The binder covered one face of a helix in a DUF1876 domain-containing protein from Streptomyces, together with neighboring strands and loops. This surface mixed acidic and basic side chains with exposed aromatic and aliphatic ones.

Target sequence: MPHTEEWKVRLYLFEEEDRTKARVVLDTGTKQLTGHGAAHRNPVDPDVPEIGDELAAGRALYDLGRQLVEVADRDLERMNSPENGRRAGPSSDRTVPTPEHMRRG

The starting design was a 93-residue minibinder that met the target through its first and third helices: SSPFETTQERFRRTLAMLLKTEAGMFLADVINMENTLRALGIKDPALEAEMTALAAELRAFLGGEATLEGFNALQAKHEKIDDKYSEAMKASR

This is the structural model for those sequences.
């Protein structure tokens, strides 16, 4: 039977003088993933702020998408190894970051 | 029997392609940063050495086996170089 599932995605843009940084947070209800992206505005580049926002956001979404495939691969691996069903904290799994400039350590 | 690629193998091939695509984007960024510093006459030998080293690591990653651990290390280095480049550009104004 068809089933609809909703996941929440929030994307934040942090516009600085020389670059835009993007952070995208996916909440599946059971997991939270964070993707990151950035785009520089060099002095020789056109002064079009929206292009920097779009590029940074696109890179953050791509980074998130890669992490989703990682999760799917790991979940499938766990199903194929029933005796080893434990999950040792995924390397990128974090609590929801604040909208401020939060650096990964 | 199952003589073809398993679902797990397809996922891992997809992941390797995504990792190399992102590493390729990091390499393009580093090359562009190097070219921009040169074009603007900005002298920062320490940053230039770090960029050269990261570009070499990225080229090696692209030519070899794409591991998640190797990718994560390169992503962290790219983020740090991105910050240092931003500081160098600000200082040049």
């Amino acid at each position: 039977m068809p089933h609809t599932e909703e996941w929440k995605v929030r994307l934040y843009l942090f516009e600085e003088e020389d670059r835009t940084k993007a952070r995208v947070v996916l909440d599946t209800g059971t997991k939270q993933l964070t993707g990151h992206g950035a785009a520089h505005r060099n002095p020789v580049d056109p002064d079009v702020p929206e292009i920097g926002d779009e590029l940074a956001a696109g890179r953050a979404l791509y980074d998130l998408g890669r992490q989703l495939v990682e999760v799917a691969d790991r979940d499938l691996e766990r199903m194929n190894s029933p005796e080893n069903g434990r999950r040792a904290g995924p390397s990128s799994d974090r609590t929801v970051p604040t909208p401020e400039h939060m650096r990964r350590g | 029997s199952s003589p073809f690629e398993t679902t797990q193998e397809r996922f891992r091939r997809t992941l390797a392609m995504l990792l190399k695509t992102e590493a390729g984007m990091f390499l393009a960024d580093v090359i562009n940063m190097e070219n921009t510093l040169r074009a603007l006459g900005i002298k920062d030998p320490a940053l230039e050495a770090e960029m050269t080293a990261l570009a070499a690591e990225l080229r090696a990653f692209l030519g070899g086996e794409a591991t998640l651990e190797g990718f994560n290390a390169l992503q962290a280095k790219h983020e740090k170089i991105d910050d240092k480049y931003s500081e160098a550009m600000k200082a040049s104004r």

All structures and binding outcomes were computed, and none was checked by experiment.

M25Y/K90N was predicted to be deleterious relative to the starting design. In the binder's first helix, Met25 had rested against target Tyr62, whereas Tyr25 lay against target Arg59 instead. Binder position 90, in the third helix, only grazed an acidic target loop as either lysine or asparagine. Neither swap was made alone, so the loss could not be assigned to one of them.

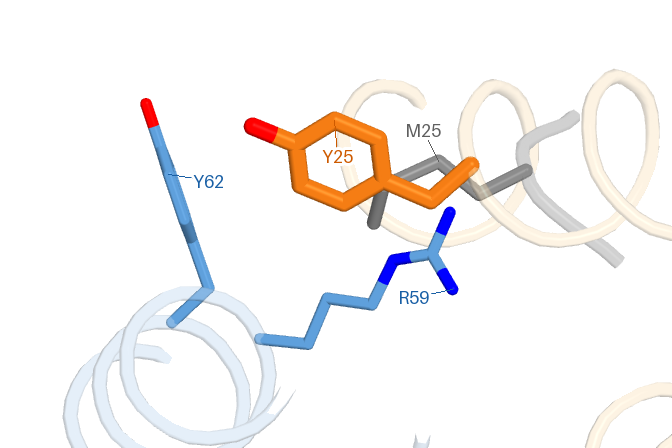
M25Y is shown with the old side chain in gray, the new one in orange, and target Arg59 and Tyr62 in blue. Each close-up shows one of several predicted models, with close polar atoms joined by dashes; a bond that most other predictions lack is treated as absent in the text.

E22M gave a better predicted binder and became the running best. Glu22, in the binder's first helix, had formed a salt bridge with target Arg66 but also sat close to the negative charge of target Asp63. Methionine lay against both residues and kept the contact with target Tyr62. Relief of the charge repulsion, together with flexible nonpolar packing, probably outweighed the lost salt bridge.

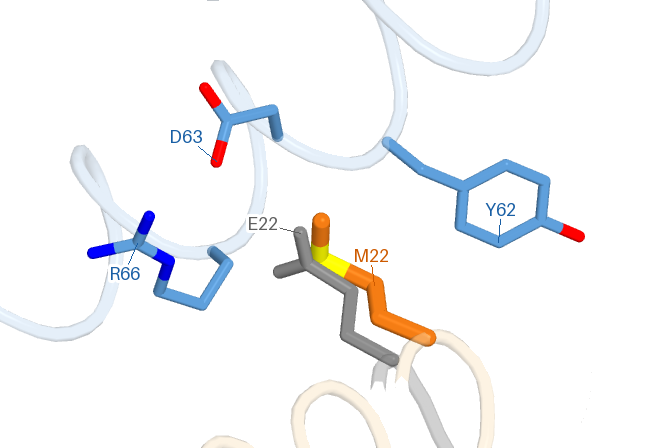
E22M is shown beside target Tyr62, Asp63 and Arg66.

M22H/D29E was computed to be unfavorable and was not kept. Binder His22 still touched target Tyr62 and Asp63, but met Arg66 through a hydrogen bond in place of methionine's packing. Binder Glu29 preserved the salt bridge to target Arg59. Nearby, binder Leu18 gained contacts with target Tyr62, while binder Leu15 lost contact with target Arg66. A rigid, polar ring may have suited this site less well than methionine, although the second swap could also have contributed.

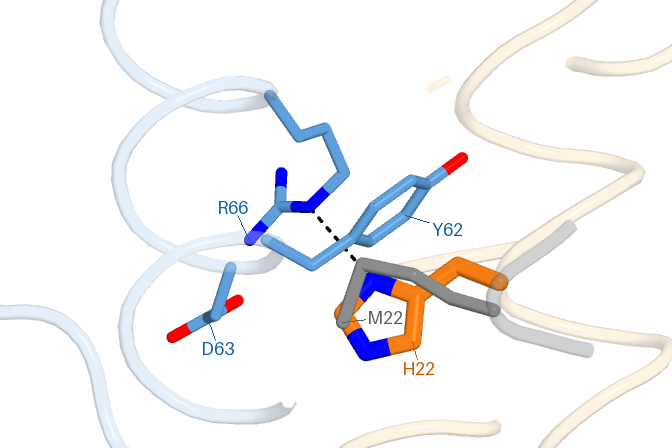
M22H is shown with target Tyr62, Asp63 and Arg66.

Q8Y was predicted to be strongly deleterious. Early in the binder's first helix, Gln8 had hydrogen bonded to both the side chain and backbone of target Asp73. Tyrosine lay against target Leu76 and Glu77 and made neither bond. Binder Leu15 and Gln75 also lost contacts with target Arg66, as did binder Met22 with target Tyr62, suggesting that the bulky ring disturbed the fit well beyond its own site.

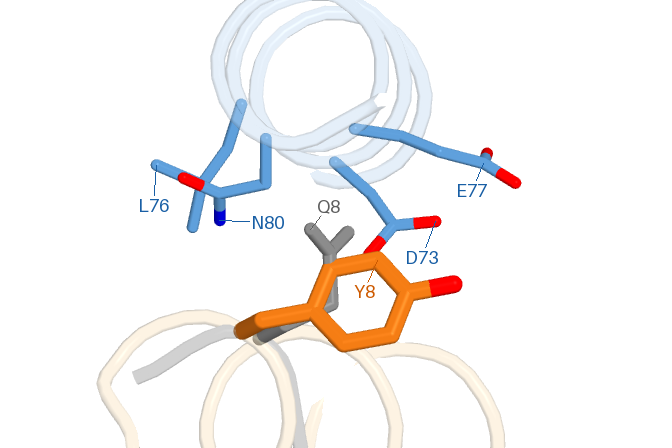
Q8Y is shown among target Asp73, Leu76, Glu77 and Asn80.

D82E produced a poorer predicted binder. From the binder's third helix, Asp82 had made a salt bridge with target Arg19 and hydrogen bonds with target His40. Glutamate retained only packing against His40. Because the charge was unchanged, the extra methylene group most likely carried the carboxylate out of position for these partners.

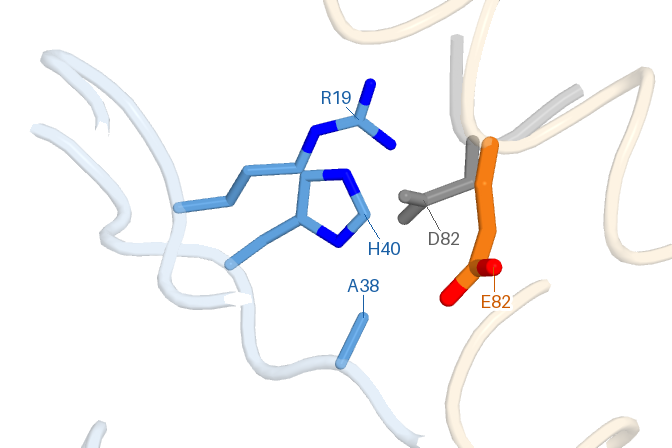
D82E is shown near target Arg19, Ala38 and His40.

The Q75R swap was computed to be unfavorable. Gln75, also in the binder's third helix, had hydrogen bonded to both Asp63 and Arg66 of the target, which an amide can do because it both donates and accepts. Arginine formed a salt bridge with Asp63 but brought a positive charge close to Arg66, and that repulsion plausibly explained the loss.

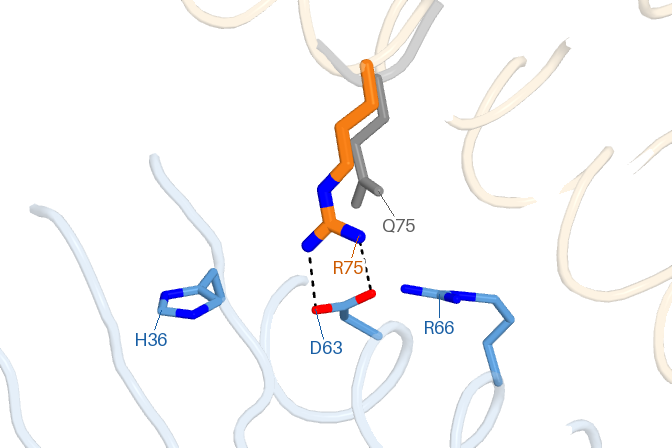
Q75R is shown with target His36, Asp63 and Arg66.

The Q8E variant was a poorer predicted binder than the running best, which still carried only E22M. Binder Glu8 stayed against target Leu76 but exchanged the hydrogen bonds to target Asp73 for one to Asn80, and binder Leu15 lost contact with target Glu70. A carboxylate cannot donate hydrogen bonds as an amide does, and its charge was probably ill suited to this acidic stretch of the target helix.

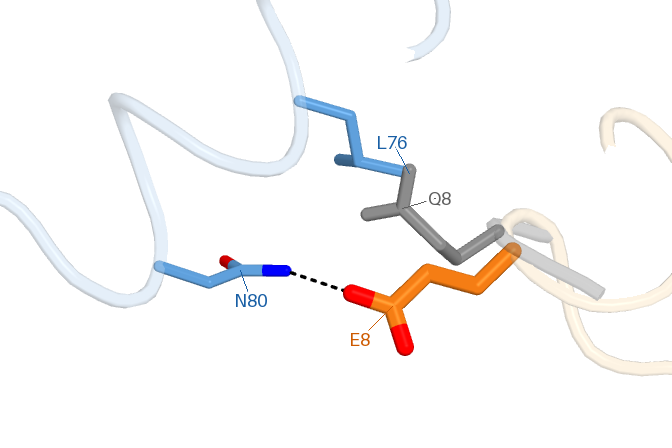
Q8E is shown near target Leu76 and Asn80, with the old binder laid onto the new pose.

M33W was predicted to be beneficial and was carried forward alongside E22M. In the binder's first helix, Met33 had scarcely reached target His40, whereas tryptophan packed against it. The broad indole ring appeared to turn a marginal contact into a useful one.

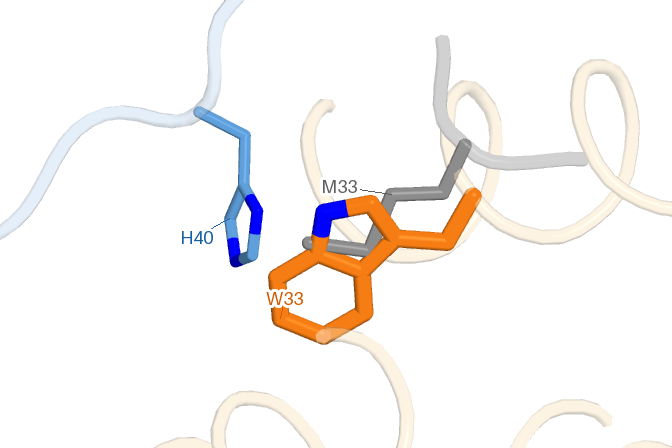
M33W is shown next to target His40.

F11V/L68S was computed to be favorable, and both swaps joined the running best. In the binder's first helix, Val11 covered the same target residues as the larger phenylalanine had: Ala72, Asp73 and Leu76. In its third helix, Ser68 replaced leucine's packing against target Glu70 with a hydrogen bond. Elsewhere, binder Asn32 gained a hydrogen bond to target Asn42, while binder Gln8 gave up its bonds to target Asp73 and its packing against Leu76. The smaller side chains may have let the binder settle differently, but their separate contributions were not resolved.

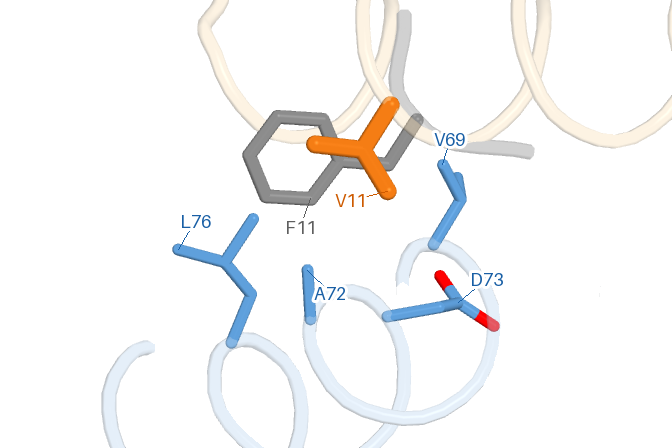
F11V is shown with target Val69, Ala72, Asp73 and Leu76.

Against this new running best, S68N was predicted to be neutral and was not adopted. Binder Asn68 touched target Glu70 without serine's hydrogen bond, and the bond between binder Asn32 and target Asn42 also disappeared. Neither bond therefore seemed essential.

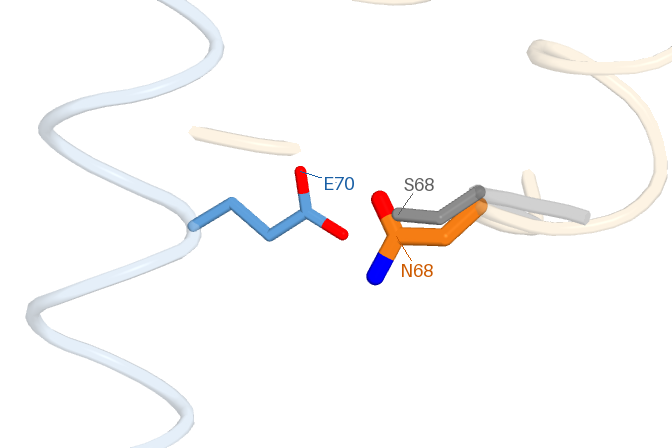
S68N is shown beside target Glu70.

M25F made neither a better nor a poorer predicted binder, so methionine stayed. Binder Phe25 kept the contact with target Tyr62 and added one with Arg59, to no evident advantage. An aromatic ring was thus tolerated here, at least in this background.

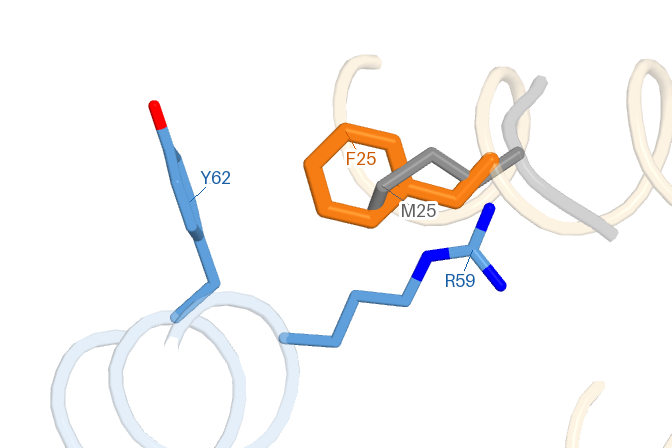
M25F is shown with target Arg59 and Tyr62.

The computed effect of Q8H was neutral, and the swap was not retained. In the running best, binder Gln8 only brushed target Leu76, Glu77 and Asn80. Histidine packed against the first two and hydrogen bonded to target Asp73. The contacts did not explain why these additions brought no gain.

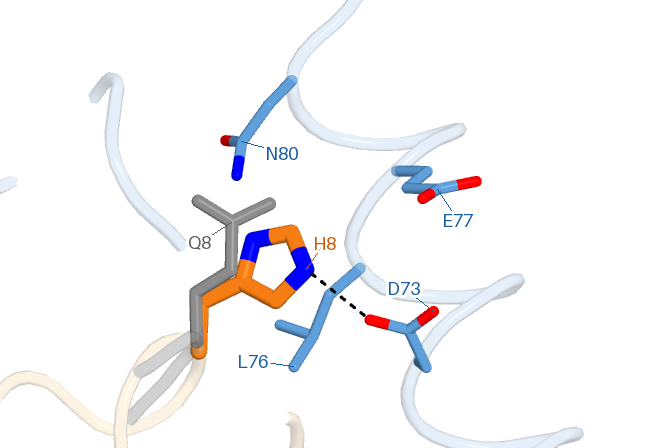
Q8H is shown among target Asp73, Leu76, Glu77 and Asn80.

M25E/S68N was predicted to be neutral, leaving the running best in place. Binder Glu25 traded methionine's contact with target Tyr62 for a salt bridge to Arg59, and binder Asn68 again touched target Glu70 without a hydrogen bond. Since S68N alone had changed little, the two kinds of contact at binder position 25 appeared roughly interchangeable.

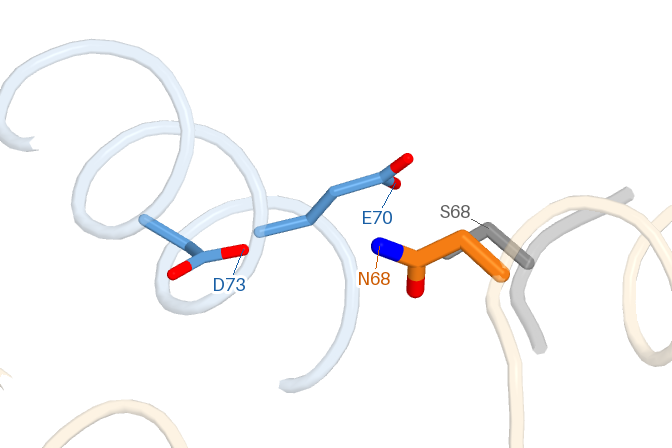
S68N is shown near target Glu70 and Asp73.

D83K/K90T left predicted binding about the same and was not carried forward. In the binder's third helix, Asp83 had formed a salt bridge with target Arg19, which lysine hardly reached. Binder Thr90, like the lysine it replaced, made only glancing contact with target Asp18. The salt bridge seemed dispensable, perhaps because binder Asp82 was also placed to pair with target Arg19.

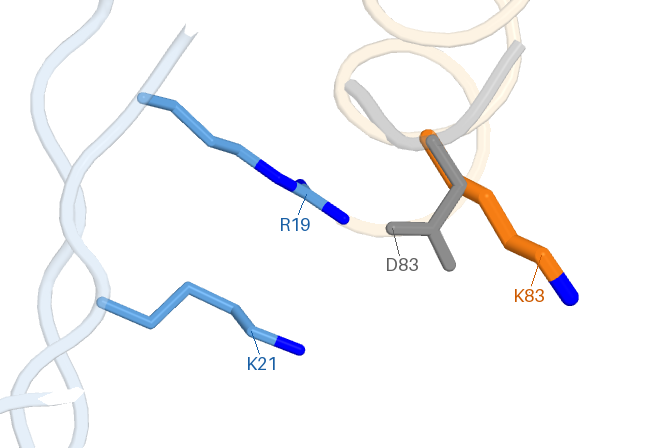
D83K is shown with target Arg19 and Lys21.

For Q75H the prediction was neutral, and glutamine was kept. Binder His75 lost the hydrogen bonds to target Asp63 and Arg66 and only skimmed Asp63. This tolerance suggested that the earlier arginine had been harmful through its charge or bulk more than through the removal of glutamine's bonds.

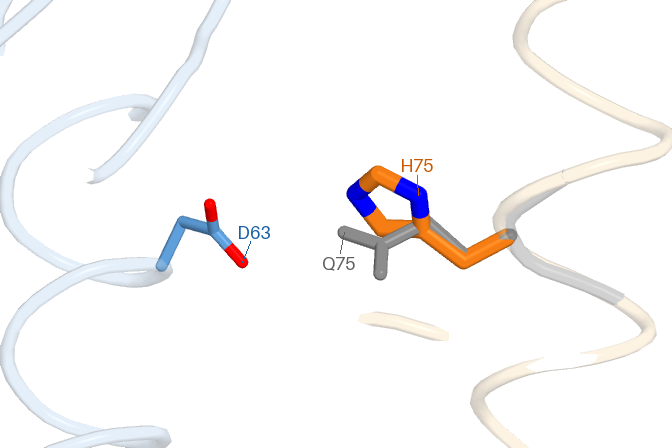
Q75H is shown near target Asp63, with the old binder laid onto the new pose.

L18M was computed to be neutral and did not displace the running best. In the binder's first helix, Leu18 had lain against target Tyr62, Arg66 and Val69. Methionine kept these contacts and also reached target Gly65, but binder Met25 parted from target Tyr62 and binder Asn32 lost its bond to target Asn42. Either nonpolar side chain apparently covered this patch adequately.

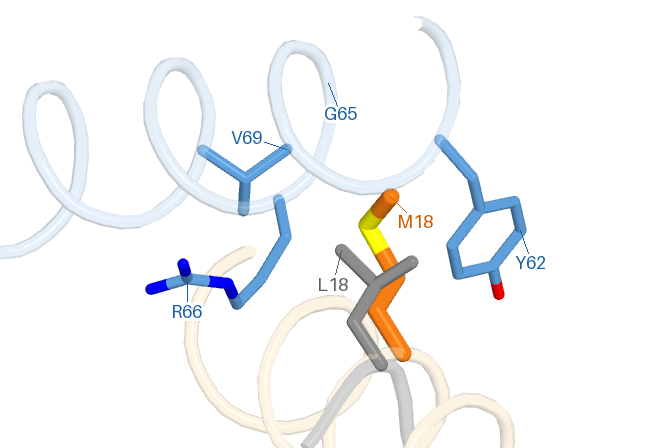
L18M is shown with target Tyr62, Gly65, Arg66 and Val69.

The best design overall carried F11V/E22M/M33W/L68S. It was a far better predicted binder than the starting design, and its interface was modelled with confidence.

Final sequence: SSPFETTQERVRRTLAMLLKTMAGMFLADVINWENTLRALGIKDPALEAEMTALAAELRAFLGGEATSEGFNALQAKHEKIDDKYSEAMKASR

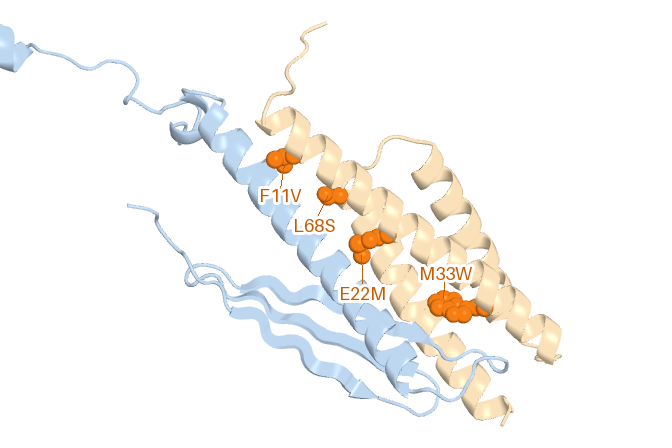
The final complex is shown with the target in pale blue, the binder in pale orange, and side chains that differ from the start as orange spheres.

Taken together, the predictions favored a largely nonpolar face on the binder's first helix, with Val11, Leu15, Leu18, Leu19 and Met22 covering the target helix from Tyr62 to Leu76. Salt bridges flanked this face, from binder Arg12 to target Asp73 and Glu77 and from binder Asp29 to target Arg59, although their importance was not isolated. The clearest preferences in the binder were for a flexible, uncharged methionine at position 22, a large aromatic at 33 against target His40, and a short aspartate at 82 to engage target Arg19 and His40. Smaller residues at binder positions 11 and 68 were favored as a pair, while positions 18, 25, 83 and 90 each tolerated some change. Binder positions 8 and 75 accepted glutamine or histidine in the final background. The predictions argued against tyrosine or glutamate at binder position 8, a longer acid at 82, and charged side chains at 22 or 75, where pairing with one of target Asp63 and Arg66 placed a like charge beside the other.